The target is a DUF4258 domain-containing protein from Sporolactobacillus: MCNFNKDDFVEFMQQGFGIIIDRSLVGEESIILYKDELDDKLISKQQKSKLPDRIIVHIFSYNEKSEWLAGILCDENTNVPLVLICIKDGNQIVEKPISP

The starting design is an 86-residue minibinder: NPNESEAEREQRDLRRRKEKAKRKLRKLGADTSELAALIDRLDNAQFRAFMKSLQKYLMAESKKKSPEEIVEELKEAARKALAASQ

Modelled complex:
Amino acid sequence: MCNFNKDDFVEFMQQGFGIIIDRSLVGEESIILYKDELDDKLISKQQKSKLPDRIIVHIFSYNEKSEWLAGILCDENTNVPLVLICIKDGNQIVEKPISP
Amino acid sequence: NPNESEAEREQRDLRRRKEKAKRKLRKLGADTSELAALIDRLDNAQFRAFMKSLQKYLMAESKKKSPEEIVEELKEAARKALAASQ
């Protein structure tokens, strides 16, 4: 279980981009992936090399004026969050390692 | 199971991932029965190629497409995966 939740996404969007989120319009999704199944444009080679082979990606989306997505890449076995990525209109604009 | 062979473990994992993908696709609100049948035919390498397309849909593609359009595109991705690496 990832500890980044919908409220964290709302705060991230407000603090990072000054965007007021209608929480009821936030989409949530998850998917288990091998890391080489990620689109190469979504994560740097440096961060990808540090990931375990299997991950769970928790996805938060907000699609009003622009299509916003935050992906929290977690270890599948421990659910420990490892990297946050943010995608705007299909382009990665944030890549932030998550430290304990 | 410590007595499970590597091949058995891979097949169990493949089945688990296929089932999770199919459950996710059923939530789209369009007929996914043909797509599910195509997914079931994929071997491990073909399924991983298909998952790249599913990941791209979930994370990189515009969400303005109808559920029916999404299912048709994913069926084509599954057919392409079936044709590849054989």

The binder's first and third helices lie against a hydrophobic patch that includes the target's Ile31, Leu33, Leu42, Val57 and Ile59. Around it are the target's acidic Glu29, Asp36, Glu37, Asp39 and Glu67, and its basic Arg54. All structures and binding effects here are predictions from computed models, not measurements.

Each variant is compared with the parent sequence, the best design so far, and is discarded unless stated otherwise. Substituted residues always belong to the binder, and their contact partners to the target.

Problem: Met51 packs against Ile31 and Glu37, and Met59 against Leu42, Val57 and Ile59. Is predicted binding diminished with phenylalanine in place of Met51 and tyrosine in place of Met59?

Solution: Yes, greatly. The binder shifts, Phe51 trades Ile31 for Leu33, and Tyr59 packs only on Leu69. Rigid rings may fit less readily than flexible methionines.

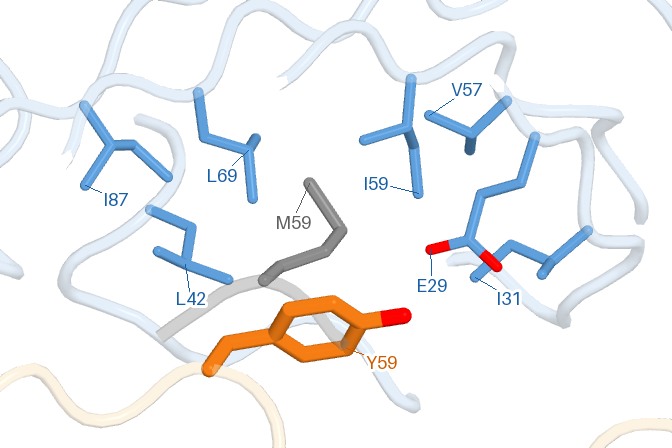
Tyrosine in place of Met59 near the target's Leu42, Val57, Ile59 and Leu69, with the old side chain gray, the new one orange and target residues blue. These views use one predicted model apiece and draw its polar contacts as dashes; the text counts only contacts that most of the models share.

Problem: Lys63 makes a backbone hydrogen bond to Glu67. What verdict would you give histidine in place of Met51, the neighbour of Ile31 and Glu37, with alanine in place of Lys63?

Solution: Very unfavourable; predicted binding falls sharply. No reliable bound arrangement emerges, so contacts cannot explain why.

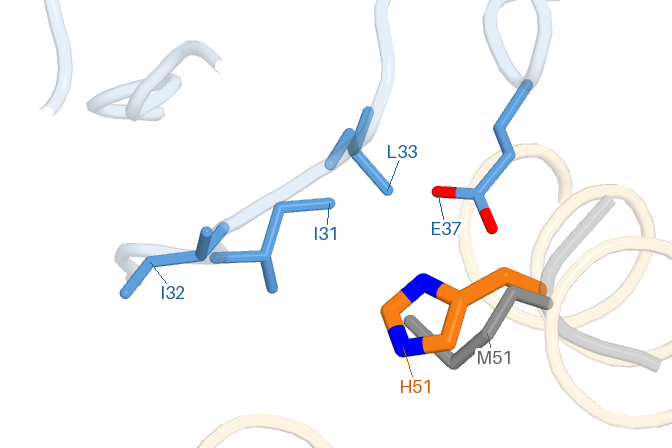
Histidine in place of Met51, with the target's Ile31, Leu33 and Glu37.

Problem: Arg17 pairs with Glu37, touches Tyr34 and hydrogen-bonds to the Ile32 backbone. Gln55 contacts Leu33, Leu38 and Asp39, and Leu58 contacts Ile31. What would you anticipate from lysine in place of Arg17, leucine in place of Gln55 and valine in place of Leu58?

Solution: A predicted decline. The binder docks differently, with Lys17 on Leu25, Leu55 on Glu29 and Ile59, and Val58 hardly engaged. The original contacts probably helped position it.

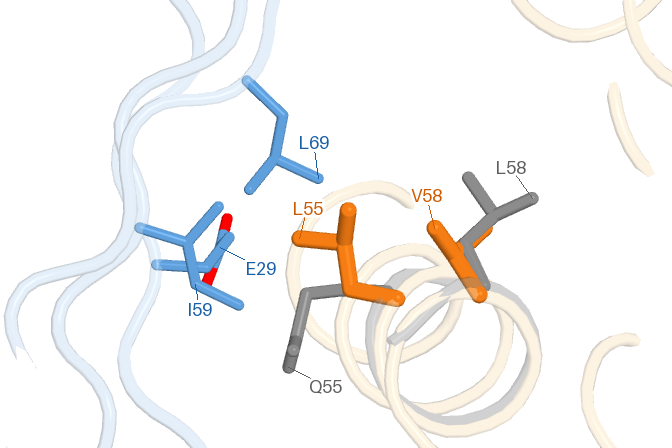
Leucine in place of Gln55 and valine in place of Leu58 near the target's Glu29, Ile59 and Leu69, with the old binder overlaid on the new pose.

Problem: Glu61 grazes Glu67, to which Lys63 bonds through its backbone. Briefly, what is the expected effect of arginine in place of Glu61 and glutamate in place of Lys63?

Solution: Binding is expected to diminish. Neither new residue makes firm contact, and the binder's Ser62 loses its hydrogen bond to Glu67. Placing an acid near Glu67 may contribute.

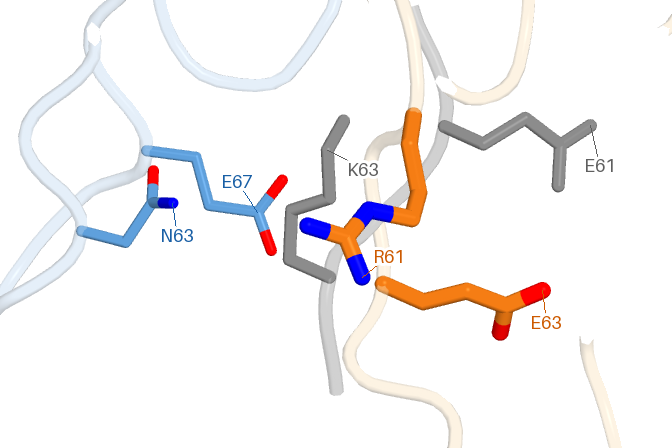
Arginine in place of Glu61 and glutamate in place of Lys63 near the target's Asn63 and Glu67, with the old binder overlaid on the new pose.

Problem: Gln55 hydrogen-bonds to the Asp39 backbone, and Leu58 rests on Ile31. Is predicted binding diminished with leucine in place of Gln55 and tyrosine in place of Leu58?

Solution: Yes. Tyr58 keeps Ile31 and hydrogen-bonds to Glu29, but Leu55 loses Leu38 and Asp39. Weakened polar contacts along the first helix may add to the cost.

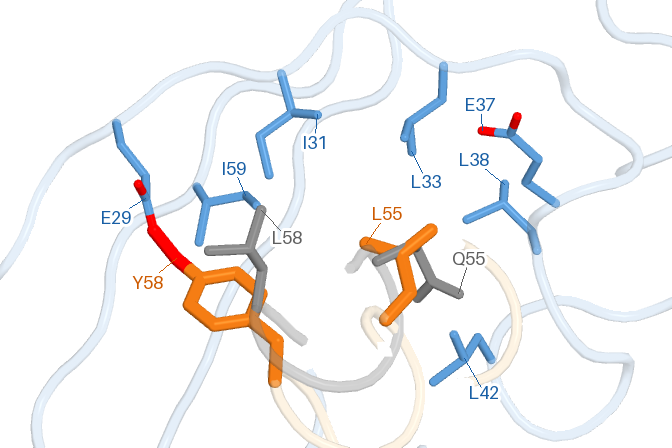
Leucine in place of Gln55 and tyrosine in place of Leu58, with the target's Glu29, Ile31, Leu33 and Glu37.

Problem: Tyr57 has no steady partner, while Ser62 and Lys63 both bond to Glu67. What is your verdict on alanine in place of Tyr57, arginine in place of Ser62 and proline in place of Lys63?

Solution: Strongly unfavourable in the prediction. Arg62 forms a salt bridge with Glu29, but both bonds to Glu67 disappear. Proline lacks a backbone NH and may also distort the helix.

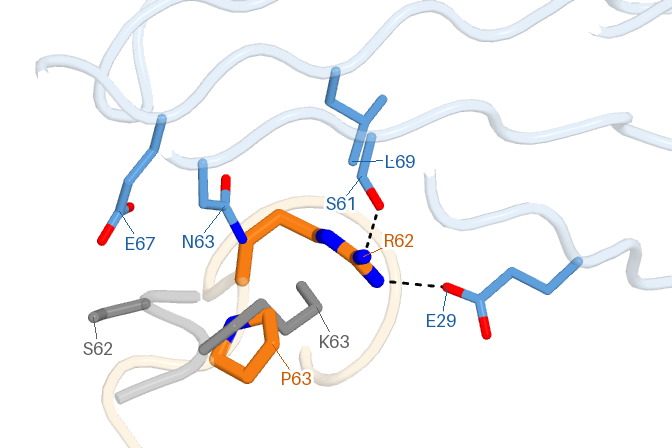
Arginine in place of Ser62 and proline in place of Lys63, with the target's Glu29, Asn63 and Glu67.

Problem: Lys52 touches Glu37, Leu54 touches Ile31, and Ser62 bonds to Glu67. What would you anticipate from leucine in place of Lys52, valine in place of Leu54 and threonine in place of Ser62?

Solution: A steep predicted decline, with no dependable placement of the binder. Valine and threonine branch close to the backbone and suit helices poorly, which is one possible cause.

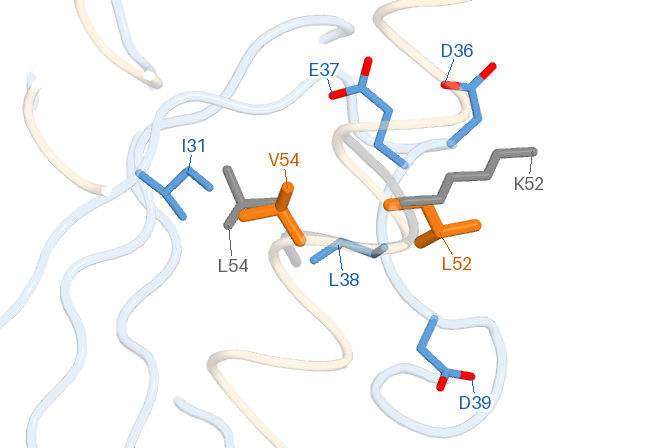
Leucine in place of Lys52 and valine in place of Leu54, overlaid on the earlier pose near the target's Ile31 and Glu37.

Problem: Lys24 pairs with Glu29 and bonds to the Ser30 backbone; Ala60 only brushes Asp39 and Gly90. What is the expected effect of leucine in place of both Lys24 and Ala60?

Solution: Binding is expected to improve, and this variant becomes the parent sequence. Leu24 still packs on Glu29, whose salt bridge passes to the binder's Lys27. Leu60 reaches Asp39 and Leu42, plausibly filling space that alanine left empty.

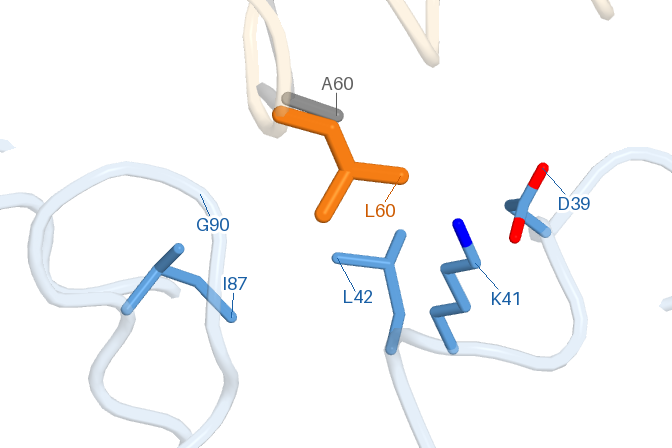
Leucine in place of Ala60, with the target's Asp39, Lys41, Leu42 and Ile87.

Problem: Lys56 skims Asp39, and Ser62 bonds to Glu67. Is predicted binding diminished with isoleucine in place of Lys56 and arginine in place of Ser62?

Solution: Yes. Ile56 packs on Asp39 but offers it no positive charge. Arg62 again turns to Glu29, a salt bridge that seems not to repay the losses.

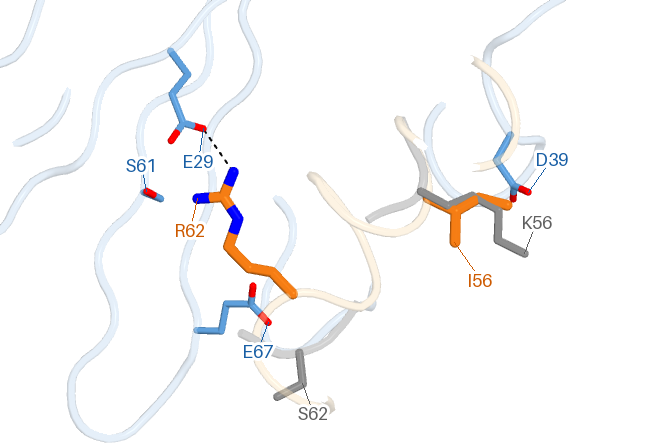
Isoleucine in place of Lys56 and arginine in place of Ser62, with the target's Glu29, Asp39 and Glu67.

Problem: Arg17 engages Ile32, Tyr34 and Glu37, and Lys63 engages Glu67. What verdict would you give lysine in place of Arg17 and asparagine in place of Lys63?

Solution: Very unfavourable; predicted binding plunges, and the docking is uncertain. Lysine keeps the charge but may be unable to reproduce arginine's several simultaneous contacts.

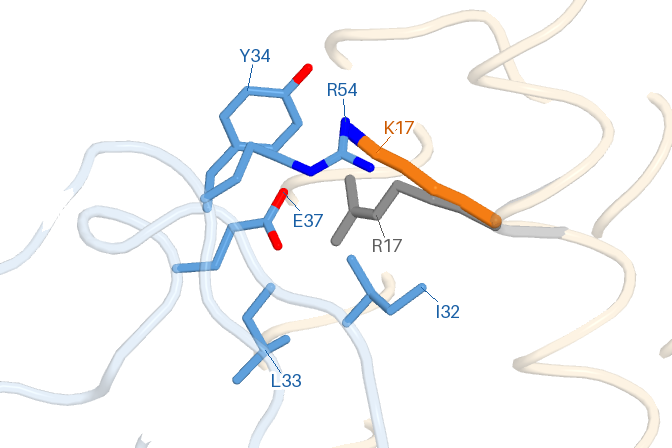
Lysine in place of Arg17, overlaid on the earlier pose near the target's Ile32, Tyr34 and Glu37.

Problem: Arg17 pairs with Glu37, and Met59 now spans Leu42, Val57, Ile59 and Leu69. What would you anticipate from glutamine in place of Arg17 and phenylalanine in place of Met59?

Solution: A predicted decline. Gln17 only packs on Ile32, and Phe59 keeps just Leu42 and Ile59. Either the lost salt bridge or the reduced packing could be responsible.

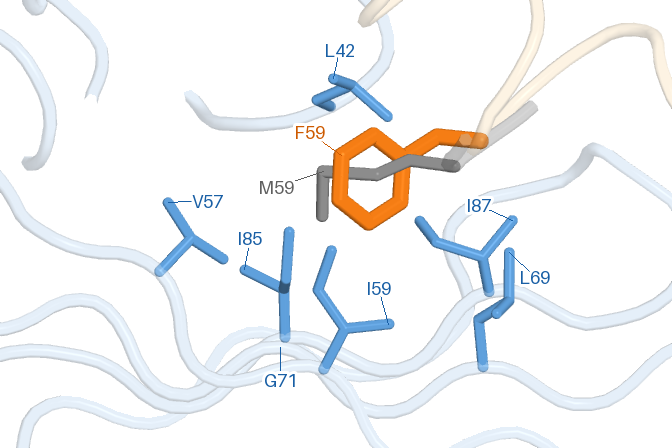
Phenylalanine in place of Met59, with the target's Leu42, Val57, Ile59 and Leu69.

Problem: Gln55 now lies against Leu33, Leu38 and Leu42, and Lys63 bonds to Glu67. What is the expected effect of phenylalanine in place of Gln55 and alanine in place of Lys63?

Solution: Binding is expected to strengthen, giving a new parent sequence. Phe55 keeps all three leucines and adds Ile31 and Val57, while Ala63 nestles against Glu67 and Asp89. A nonpolar ring probably suits that patch better than an amide, though the two substitutions share the credit.

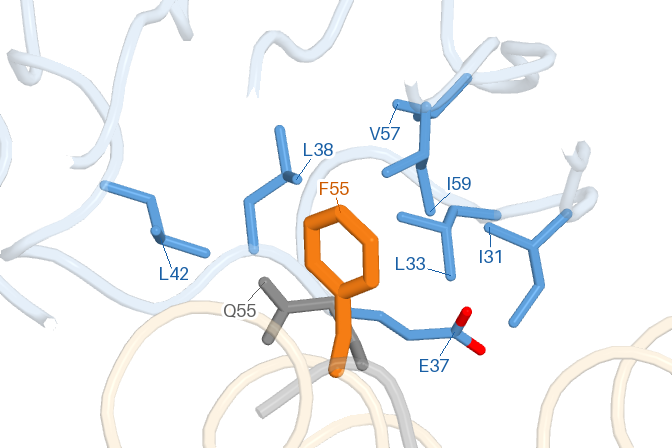
Phenylalanine in place of Gln55, with the target's Ile31, Leu33, Leu38, Leu42 and Val57.

Problem: Arg16 touches Ile32 and pairs with Glu76, but sits near the like-charged Arg54. Phe55 covers the hydrophobic patch. Is predicted binding diminished with histidine in place of Arg16 and isoleucine in place of Phe55?

Solution: No, it is about the same, and the parent sequence stays. His16 scarcely reaches Ile32, and Ile55 keeps only Ile31 and Leu33. Relief of charge repulsion might offset the lost packing.

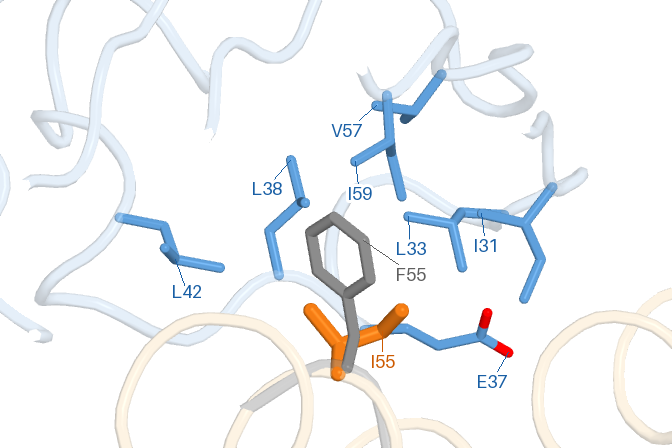
Isoleucine in place of Phe55, with the target's Ile31, Leu33, Leu38 and Leu42.

Problem: Arg17 holds Ile32, Tyr34 and Glu37, and Phe55 spans the patch from Ile31 to Leu42. What is your verdict on leucine in place of both Arg17 and Phe55?

Solution: Strongly unfavourable in the prediction. Leu17 retains only Ile32, and Leu55 meets Leu33 and Glu37. The binder's Asp13 also loses its salt bridge to Arg54. Since a smaller residue at 55 was just tolerated, losing Arg17 is the likelier cause.

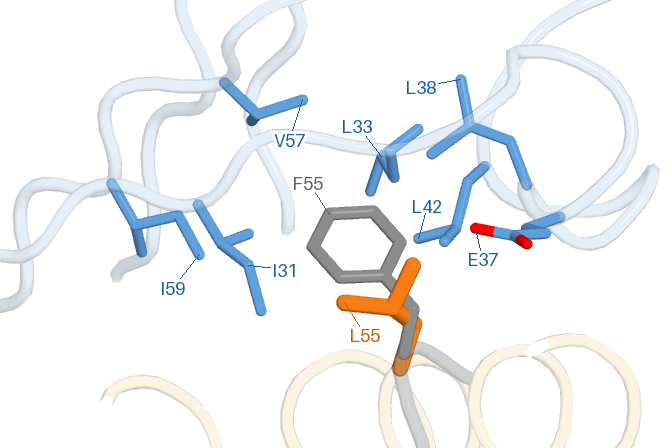
Leucine in place of Phe55, with the target's Ile31, Leu33 and Glu37.

Problem: Arg17 pairs with Glu37, Met59 touches Leu42, Ile59 and Leu69, and Ala63 touches Glu67 and Asp89. What would you anticipate from tyrosine in place of all three?

Solution: A large predicted decline. Tyr17 packs on Ile32 and Tyr34 without the salt bridge, Tyr59 loses Leu42, and Tyr63 adds Gly90. Ring packing seems a poor replacement for the lost contacts.

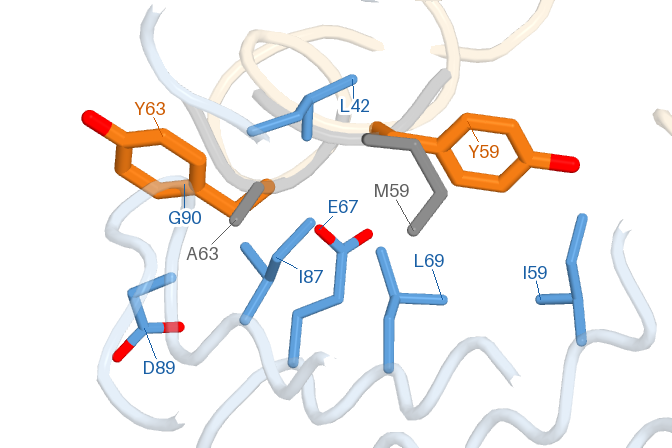
Tyrosine in place of Met59 and Ala63, with the target's Leu42, Ile59, Glu67, Leu69 and Asp89.

Problem: Leu24 packs on Glu29 and Ile31, and Leu60 on Asp39, Lys41, Leu42 and Ile87. What is the expected effect of arginine in place of Leu24 and phenylalanine in place of Leu60?

Solution: Binding is expected to fall sharply. Arg24 loses Ile31 and forms no salt bridge. Phe60 gains no partners, and its bulk may be what draws the binder's Met59 off Leu42 and Leu69.

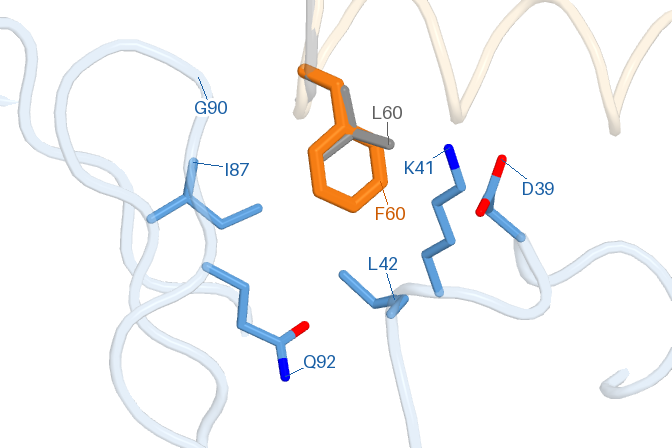
Phenylalanine in place of Leu60, with the target's Asp39, Lys41, Leu42 and Ile87.

Problem: Arg23 touches Glu29, Met51 touches Ile31 and Glu37, and Ala81 has no steady partner. Is predicted binding diminished with glutamine in place of Arg23, histidine in place of Met51 and isoleucine in place of Ala81?

Solution: No; it is enhanced, and this becomes the parent sequence. His51 adds Leu33 and a hydrogen bond to Glu37, and the binder's Lys20 pairs with Glu29. Gln23 and Ile81 make no lasting target contact. Histidine may suit this boundary between nonpolar and acidic surface, but it appeared in an earlier failed variant, so context probably matters.

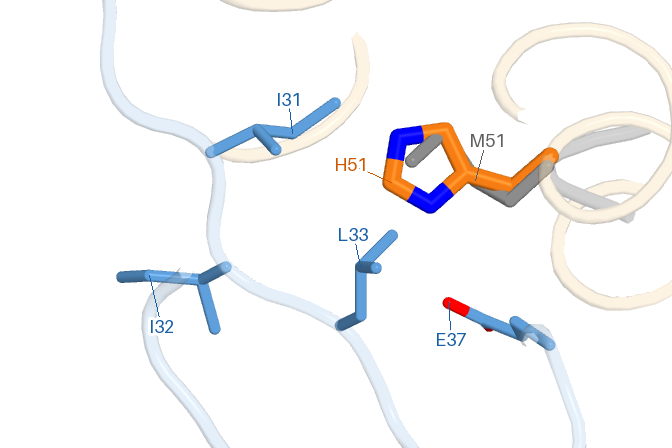
Histidine in place of Met51, with the target's Ile31, Leu33 and Glu37.

Problem: Leu24 touches Glu29 and Ile31, while Arg48 packs on Tyr34 and pairs with Asp36 and Glu37. What verdict would you give phenylalanine in place of Leu24 and tyrosine in place of Arg48?

Solution: Very unfavourable; predicted binding drops steeply. Phe24 exchanges Ile31 for Ile59. Tyr48 preserves the packing but loses both salt bridges, which suggests that charge matters here.

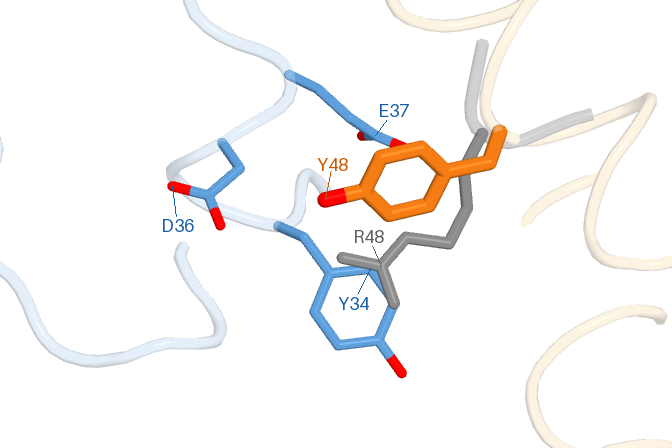
Tyrosine in place of Arg48, with the target's Tyr34, Asp36 and Glu37.

Problem: Lys56 rests on Asp39, and Met59 on Leu42, Ile59 and Leu69. What would you anticipate from histidine in place of Lys56 and glycine in place of Met59?

Solution: A predicted decline. His56 hydrogen-bonds to Asp39, but Gly59 makes almost no contact, and the binder's Phe55 loses Leu38 and Leu42. Glycine probably leaves a cavity and loosens the helix.

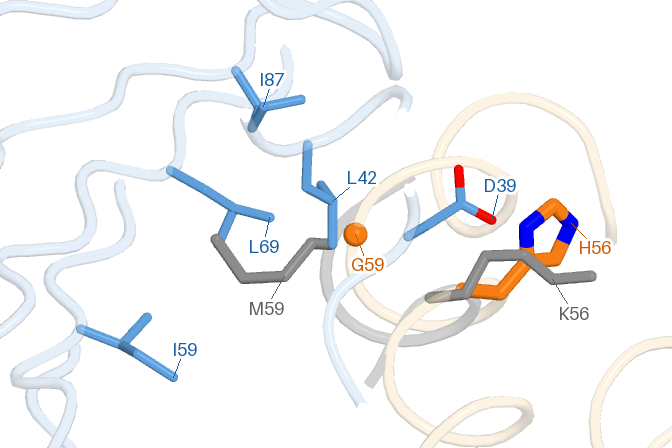
Histidine in place of Lys56 and glycine in place of Met59, with the target's Asp39, Leu42, Ile59 and Leu69.

The best design carries Gln23, Leu24, His51, Phe55, Leu60, Ala63 and Ile81. It has a confidently modelled interface and is predicted to bind far better than the starting design.

Its sequence is: NPNESEAEREQRDLRRRKEKAKQLLRKLGADTSELAALIDRLDNAQFRAFHKSLFKYLMLESAKKSPEEIVEELKEAARKILAASQ

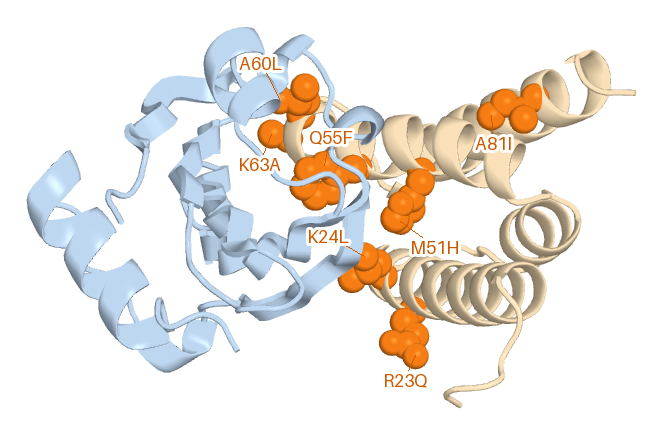
The final complex, with the target pale blue, the binder pale orange and side chains that differ from the start as orange spheres.

For this target, the predictions favor a well-fitted hydrophobic centre with polar partners around it, although no substitution was tested alone. In the binder's centre, they favor phenylalanine at 55 over the target's Ile31, Leu33, Leu38, Leu42 and Val57, with isoleucine tolerated in one pairing. Flexible methionine suits 59, and leucine suits 24 and 60.

At the rim, they favor arginine at 17 and 48 for the target's Glu37 and Asp36, and histidine at 51 where nonpolar surface meets Glu37. The binder's Lys20 and Lys27 pair with the target's Glu29, and its Asp13 with Arg54. Small residues, serine at 62 and alanine at 63, fit against the target's Glu67.

The predictions disfavor variants that replace Arg17, Arg48 or Ser62, put a ring or glycine at 59, place anything bulkier than leucine at 24 or 60, or bring glutamate or proline to 63.